# Helical minibinders against a UPF0033 domain

The site on this UPF0033 domain-containing protein from Pseudomonadota posed a problem of mixed chemistry. An exposed helix presented proline, methionine, phenylalanine and valine side chains, with charged and polar groups close around them. A binder had to shield the nonpolar surface from water while leaving those neighbours solvated or giving them new partners.

Target sequence: MADSPEIAHFLDISNDICPMTFVKTKLFLERLDAGALLDVRLKGPEPLNNVPRSVRDHGHEILSLAPEDPARPETDAPHRLVIRKTA

Starting minibinder, 67 residues: SAALRALARRVASALVENYKTNPEHSRRFSKREAVPYLRRQARRHYSDPRLVRLIVRQYRRELAAYQ

Predicted starting complex, target first:
Amino acid sequence: MADSPEIAHFLDISNDICPMTFVKTKLFLERLDAGALLDVRLKGPEPLNNVPRSVRDHGHEILSLAPEDPARPETDAPHRLVIRKTA
Amino acid sequence: SAALRALARRVASALVENYKTNPEHSRRFSKREAVPYLRRQARRHYSDPRLVRLIVRQYRRELAAYQ
């Protein structure tokens, strides 16, 4: 049994700057049903701090946050943030 | 249109929330300075000038009420 659901929703905000990183993530999550998974591609020290904080403040669950490439852990390199929409 | 106004209100409310909850910006920007910065960011991300005008108008209104 190797079947995991694919993450059906993807948002790339790696080329956005605050406050639009926050706004885009919040509005995307508002459209999703409870339990849905959202995969966010983001980079930079400010979005990496602010976006996960906002997600938690709105009651959603963060399943993972990790560099897209494990060899490039710098905050200016892309990261993937996986969120579970809660009610 | 009603759909455009509804979108503008959601965007503006999120932007005001960001101003209120991001101390790096609220400590550095007065309410007066925040409006032109927000206008530039909205123009960068939305091509429809009607939407941008509605966002800025709603943002200014909500930000002025913030104490």
């Amino acid at each position: 049994m190797a079947d995991s659901p694919e993450i059906a929703h993807f948002l790339d905000i790696s080329n956005d700057i605050c406050p639009m990183t926050f706004v885009k993530t919040k509005l995307f999550l508002e459209r999703l049903d409870a339990g849905a998974l959202l995969d966010v591609r983001l980079k930079g020290p400010e979005p990496l701090n602010n976006v996960p904080r906002s997600v938690r403040d709105h009651g959603h669950e963060i399943l993972s946050l990790a560099p897209e490439d494990p060899a490039r852990p710098e905050t200016d390199a892309p990261h993937r943030l996986v969120i579970r929409k809660t009610a | 249109s009603a759909a455009l106004r509804a979108l503008a209100r959601r965007v503006a409310s999120a932007l005001v929330e960001n101003y209120k909850t991001n101390p790096e910006h609220s400590r550095r920007f007065s309410k007066r300075e925040a409006v032109p910065y927000l206008r530039r960011q909205a123009r960068r991300h939305y091509s429809d000038p009607r939407l941008v005008r509605l966002i800025v108008r709603q943002y200014r209104r909500e930000l002025a009420a913030y104490q």

All structures were computed, and each change in binding reflects a prediction model's assessment of the interface, not a measurement. Each mutant was made from the best design so far, called the parent.

## The first and second helices

The substitution H25S shortened a histidine in the binder's second helix that had no steady contact with the target. Predicted affinity was essentially unchanged, and the parent was kept. Serine found no partner either, while contacts elsewhere with the target's Asp16 and Met20 lapsed at no evident cost.

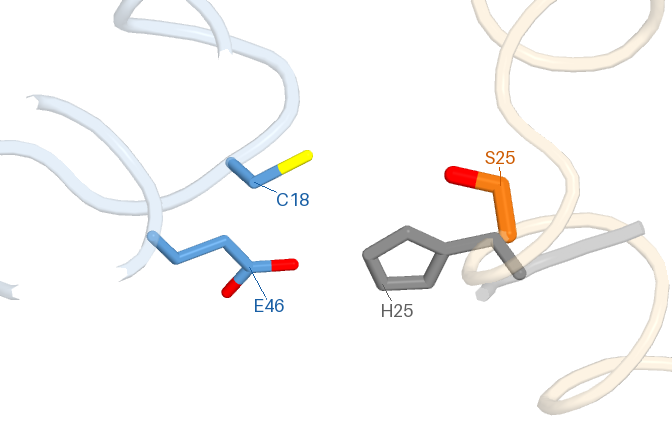
H25S near the target's Cys18 and Glu46, with the old side chain gray, the new one orange and target residues blue. Dashes in these pictures mark polar contacts in a single prediction; some don't hold up in repeat predictions, and the text doesn't count them.

L15P replaced a first-helix leucine that lay against the target's Pro19 and Val23. By the model, this mutant was far less likely to bind, and it could not be placed reliably. Proline lacks the amide hydrogen needed for helical hydrogen bonding and probably distorted the helix.

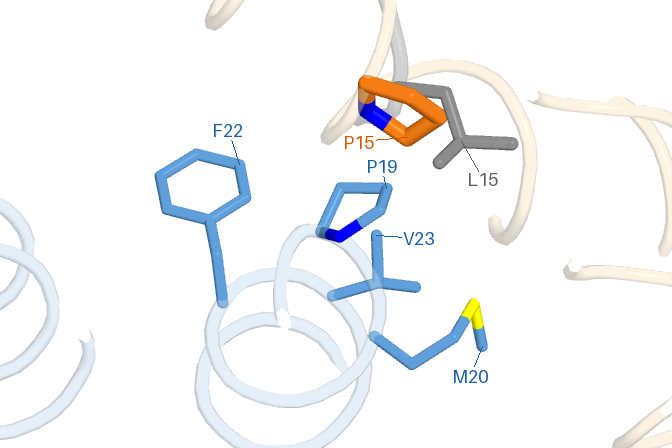
L15P laid onto the parent's pose, with the target's Pro19, Met20, Phe22 and Val23.

N18H/H25Y changed both the binder's Asn18, which touched the target's Pro19 and Phe22 from the first helix, and the unengaged His25. The result was a large predicted gain, and the mutant became the parent. His18 kept the asparagine's partners, and Tyr25 reached Pro19, which the binder's Tyr37 had left. The binder's Glu24 also traded a like-charged neighbour, the target's Glu46, for a salt bridge with the target's Arg53. Aromatic rings pack well against proline, a plausible benefit, but this mutant could not separate the two substitutions.

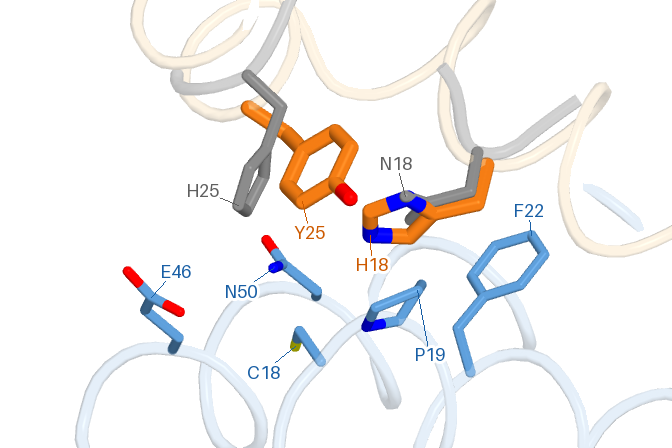
N18H/H25Y with the target's Cys18, Pro19, Phe22, Glu46 and Asn50.

## The third helix and its surroundings

R50L removed a charge from the binder's fourth helix, where the arginine made no lasting target contact. The model found binding about as likely as before, so the parent stood. Leucine also stayed clear of the target. The salt bridge from the binder's Glu24 to the target's Arg53 disappeared, suggesting that it had contributed little.

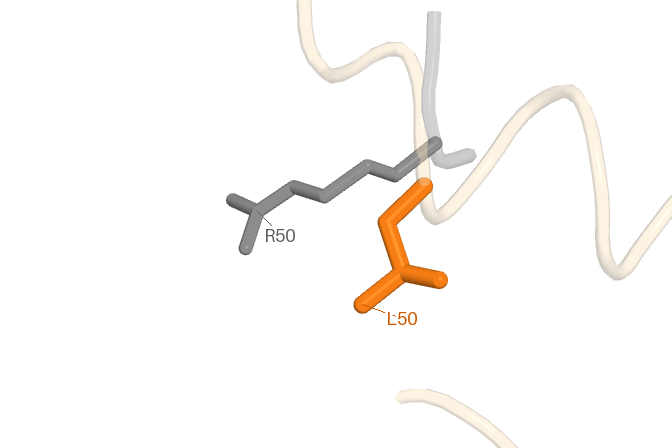
R50L, with no target residue near enough to be drawn.

In the third helix, H45S replaced a histidine that hydrogen-bonded to the target's Asp16 and leaned on its Met20 and Lys24. Predicted affinity rose, and the substitution was carried forward. Serine kept the Asp16 and Met20 contacts and made a backbone hydrogen bond with Lys24. Nearby, the binder's Arg44 reached the target's Asn15 backbone and Ile17, and the binder's Tyr46 met Lys24. The smaller side chain may have let this segment settle closer.

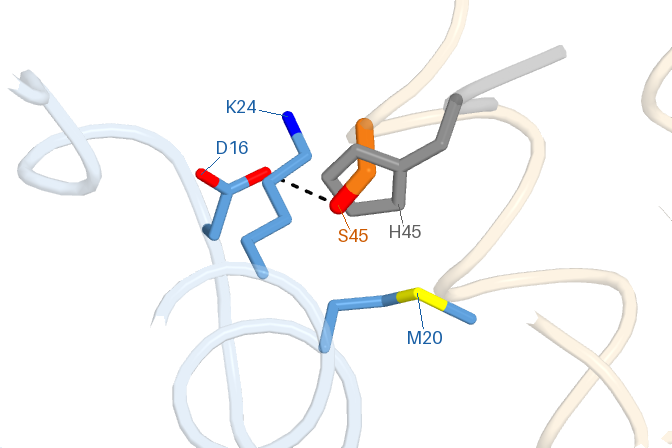
H45S with the target's Asp16, Met20 and Lys24.

Q41M/Y46Q altered a third-helix glutamine resting on the target's Ile17 and a loop tyrosine resting on its Lys24. A large predicted loss followed. The binder adopted a different pose, with Met41 against the target's Met20 and Gln46 disengaged. Either substitution, or their combination, could have been responsible.

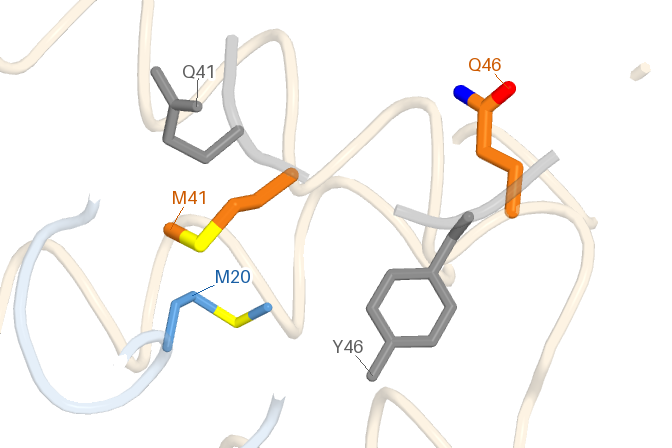
Q41M/Y46Q near the target's Met20, with the parent laid onto the new pose.

S45P exchanged the binder's serine that contacted the target's Asp16, Met20 and Lys24. Predicted affinity fell steeply, and no dependable binding arrangement emerged. Histidine and serine could both hydrogen-bond to Asp16, whereas proline offered no donor and probably strained the end of the helix.

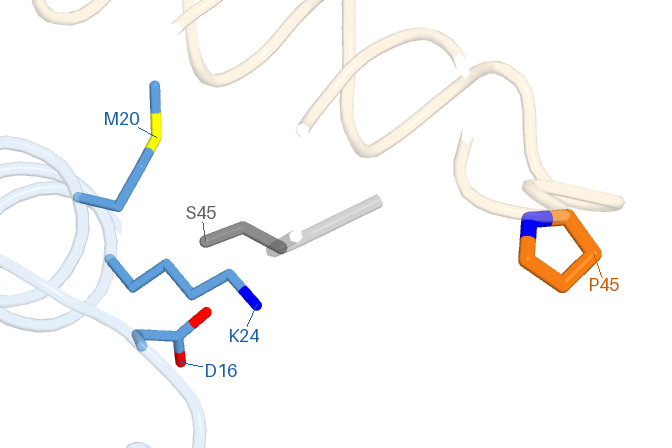
S45P laid onto the parent's pose, with the target's Asp16, Met20 and Lys24.

## Around the target's Pro19 and Phe22

H18I put a β-branched residue in place of the binder's histidine covering the target's Pro19 and Phe22. The mutant was less likely to bind, by the model, and was set aside. Isoleucine touched only Pro19, and the binder's adjacent Glu17 lost its packing against the target's Lys26 and its hydrogen bond to the target's His58. A side chain branched so near the backbone was perhaps poorly shaped to reach Phe22.

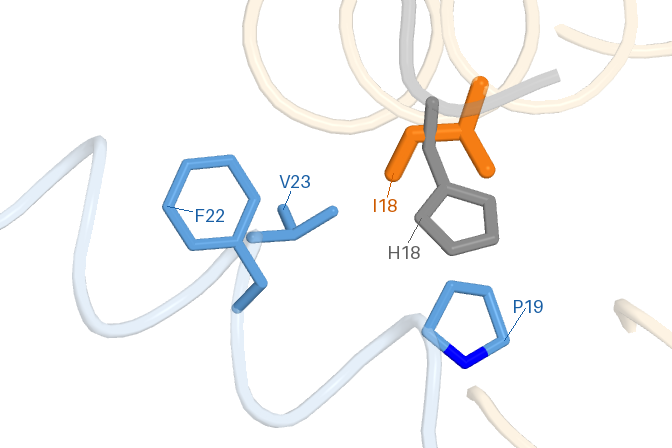
H18I with the target's Pro19, Phe22 and Val23.

L15A trimmed the binder's leucine that now contacted the target's Pro19, Met20 and Val23. This brought a predicted gain and a new parent. Alanine only grazed Pro19 and Val23, but the binder's Leu38 now met Pro19. The binder's Ser45 left Met20 and replaced its backbone hydrogen bond to the target's Lys24 with another to the same residue. Alanine, unlike proline, favors a helix, and its small size may have let neighbouring residues fit better.

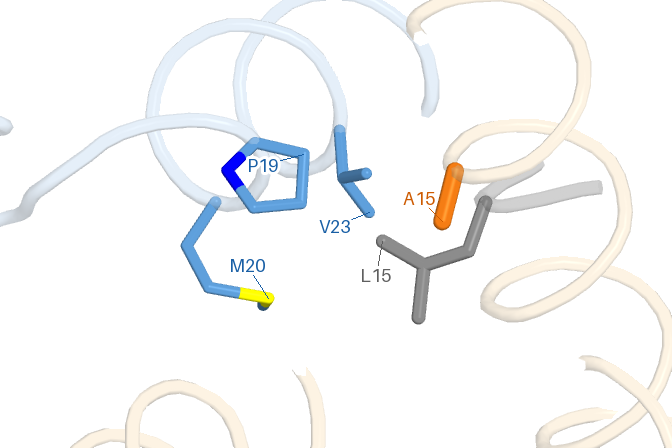
L15A with the target's Pro19, Met20 and Val23.

H18N restored the binder's original asparagine where histidine lay over the target's Pro19 and Phe22. Predicted affinity held level, and the parent remained. Asn18 kept both contacts and hydrogen-bonded to the target's Asn50, while the binder's Asn22 lost a hydrogen bond to the target's Arg53. This neutral reversion pointed to Tyr25 as the likelier source of the earlier joint gain, although the background had since changed.

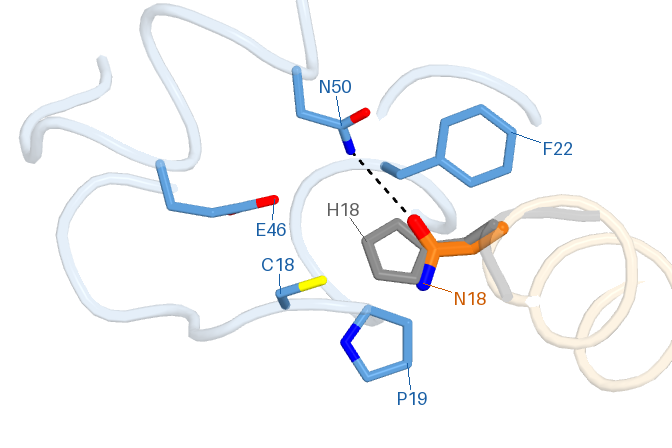
H18N with the target's Cys18, Pro19, Phe22, Glu46 and Asn50.

H18M offered the same two target residues a flexible thioether in place of the histidine ring. There was no appreciable predicted gain or loss. Methionine covered both and added the target's Cys18, while the binder's Tyr25 moved from Pro19 to Cys18. Hydrogen bonds to the target's Arg53 and Lys24 were lost, possibly offsetting the extra packing, and histidine was retained.

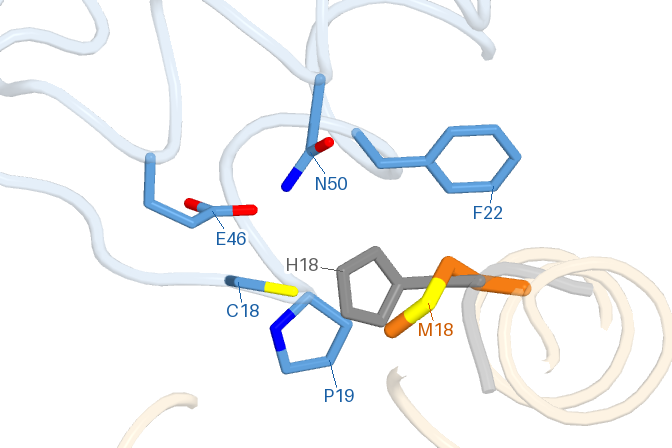
H18M with the target's Cys18, Pro19, Phe22, Glu46 and Asn50.

## Across the nonpolar face and its rim

A42E placed a carboxylate in the binder's third helix, where alanine had just brushed the target's Met20. The model rated this mutant far less likely to bind and gave it no trustworthy pose. The alanine's light contact may have concealed a tight, nonpolar space with little room for a longer, charged side chain.

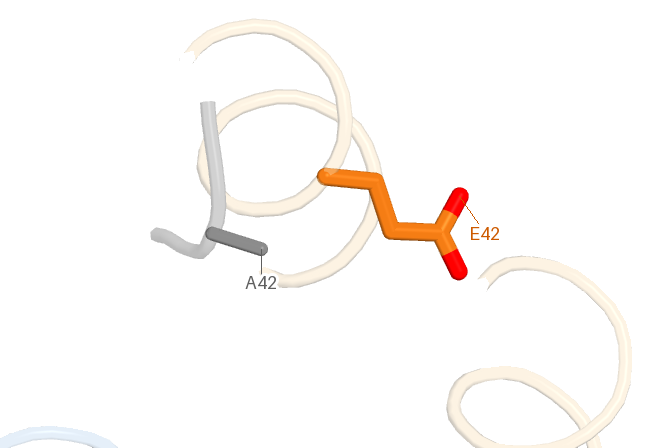
A42E laid onto the parent's pose, with no target residue near enough to be drawn.

A14L/Y25W enlarged two binder residues, a first-helix alanine against the target's Val23 and the tyrosine against its Pro19. Predicted affinity dropped sharply. In a shifted pose, Leu14 had no steady partner and Trp25 lay on the target's Cys18. The binder's Glu17 lost its salt bridge to the target's Lys26, and the binder's Leu38 left Pro19. Added bulk probably displaced the binder, though neither substitution was tested alone.

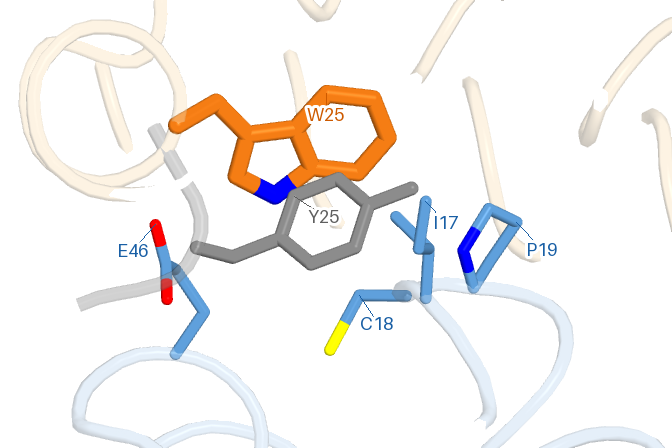
Y25W near the target's Ile17, Cys18, Pro19 and Glu46, with the parent laid onto the new pose.

H18F/R44P replaced the binder's histidine over the target's Pro19 and Phe22, along with the arginine that hydrogen-bonded to the target's Asn15 backbone. By the model, the pair was about as likely to bind as the parent, and it was not adopted. Phe18 kept the histidine's partners and added the target's Cys18 and Asn50, while Pro44 made no steady contact and the binder's Tyr25 left Pro19. The two substitutions may each have been neutral, or their effects may have cancelled.

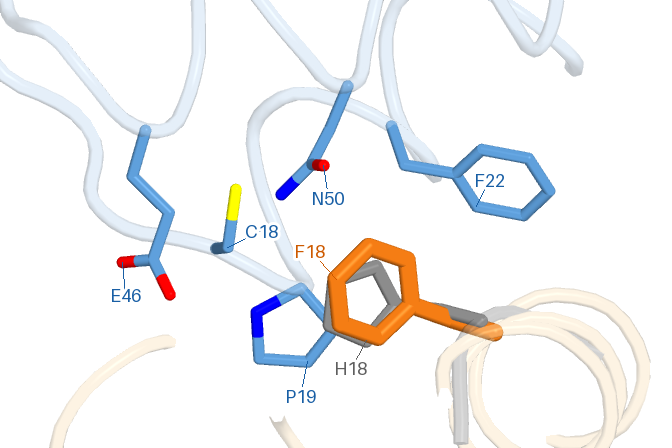
H18F with the target's Cys18, Pro19, Phe22, Glu46 and Asn50.

L38V shortened the third-helix leucine that touched the target's Pro19. Predicted affinity scarcely moved, leaving the parent in place. Valine still reached Pro19, so either aliphatic side chain apparently sufficed.

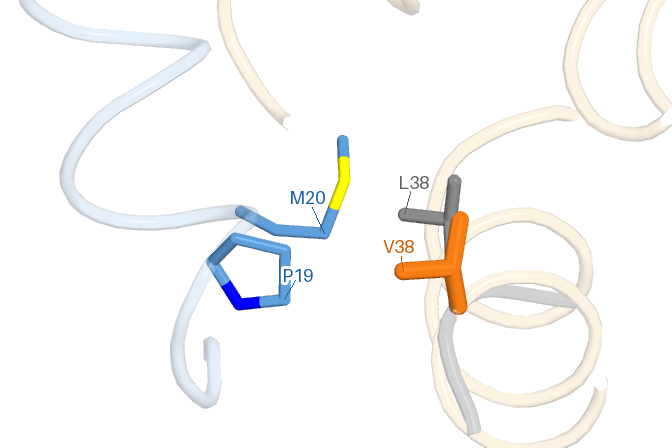
L38V with the target's Pro19 and Met20.

R44K preserved the charge of the binder's arginine that bonded to the target's Asn15 backbone. The prediction was much the same, and arginine stayed. Lysine formed no persistent contact, implying that this peripheral hydrogen bond was dispensable.

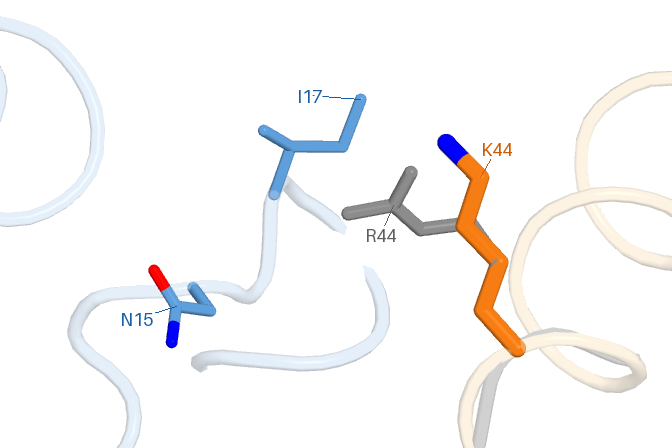
R44K with the target's Asn15 and Ile17.

## The interface as a whole

The best design carried L15A/N18H/H25Y/H45S and was, by the model, far more likely to bind than the start, with a confidently predicted interface.

Final sequence: SAALRALARRVASAAVEHYKTNPEYSRRFSKREAVPYLRRQARRSYSDPRLVRLIVRQYRRELAAYQ

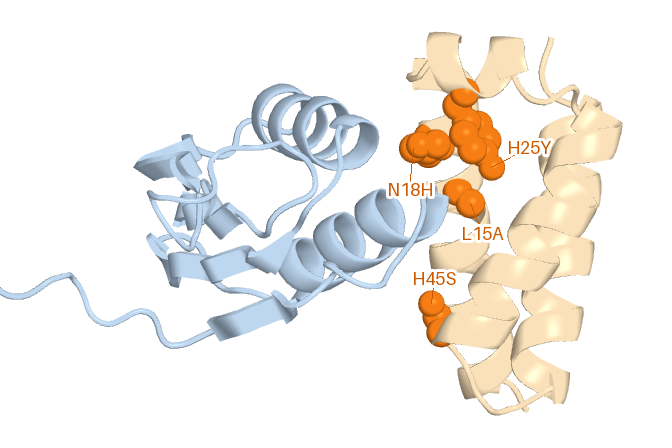
The final complex, with the target pale blue, the binder pale orange and side chains that differ from the start as orange spheres.

The predictions favored a close fit around the target's Pro19, Met20, Phe22 and Val23. The binder's His18, Tyr25 and Leu38 surrounded Pro19, its Val11 and Ala14 covered Val23, and its Tyr46 lay on Met20. Binder position 18 accepted histidine, asparagine, methionine and, alongside R44P, phenylalanine, all of which reached Phe22. Position 38 took leucine or valine. Small residues were preferred at binder positions 15 and 45, alanine over leucine and serine over histidine. At the polar rim, Ser45 bonded to the target's Lys24, and the binder's Glu17 engaged the target's Lys26 and His58, whereas contacts with the target's Asn15 and Arg53 appeared optional.

The predictions disfavored proline at binder positions 15 and 45, isoleucine at 18 and glutamate at 42. They also weighed against enlarging positions 14 and 25 together and against the Q41M/Y46Q pair, both of which moved the binder from its modelled pose.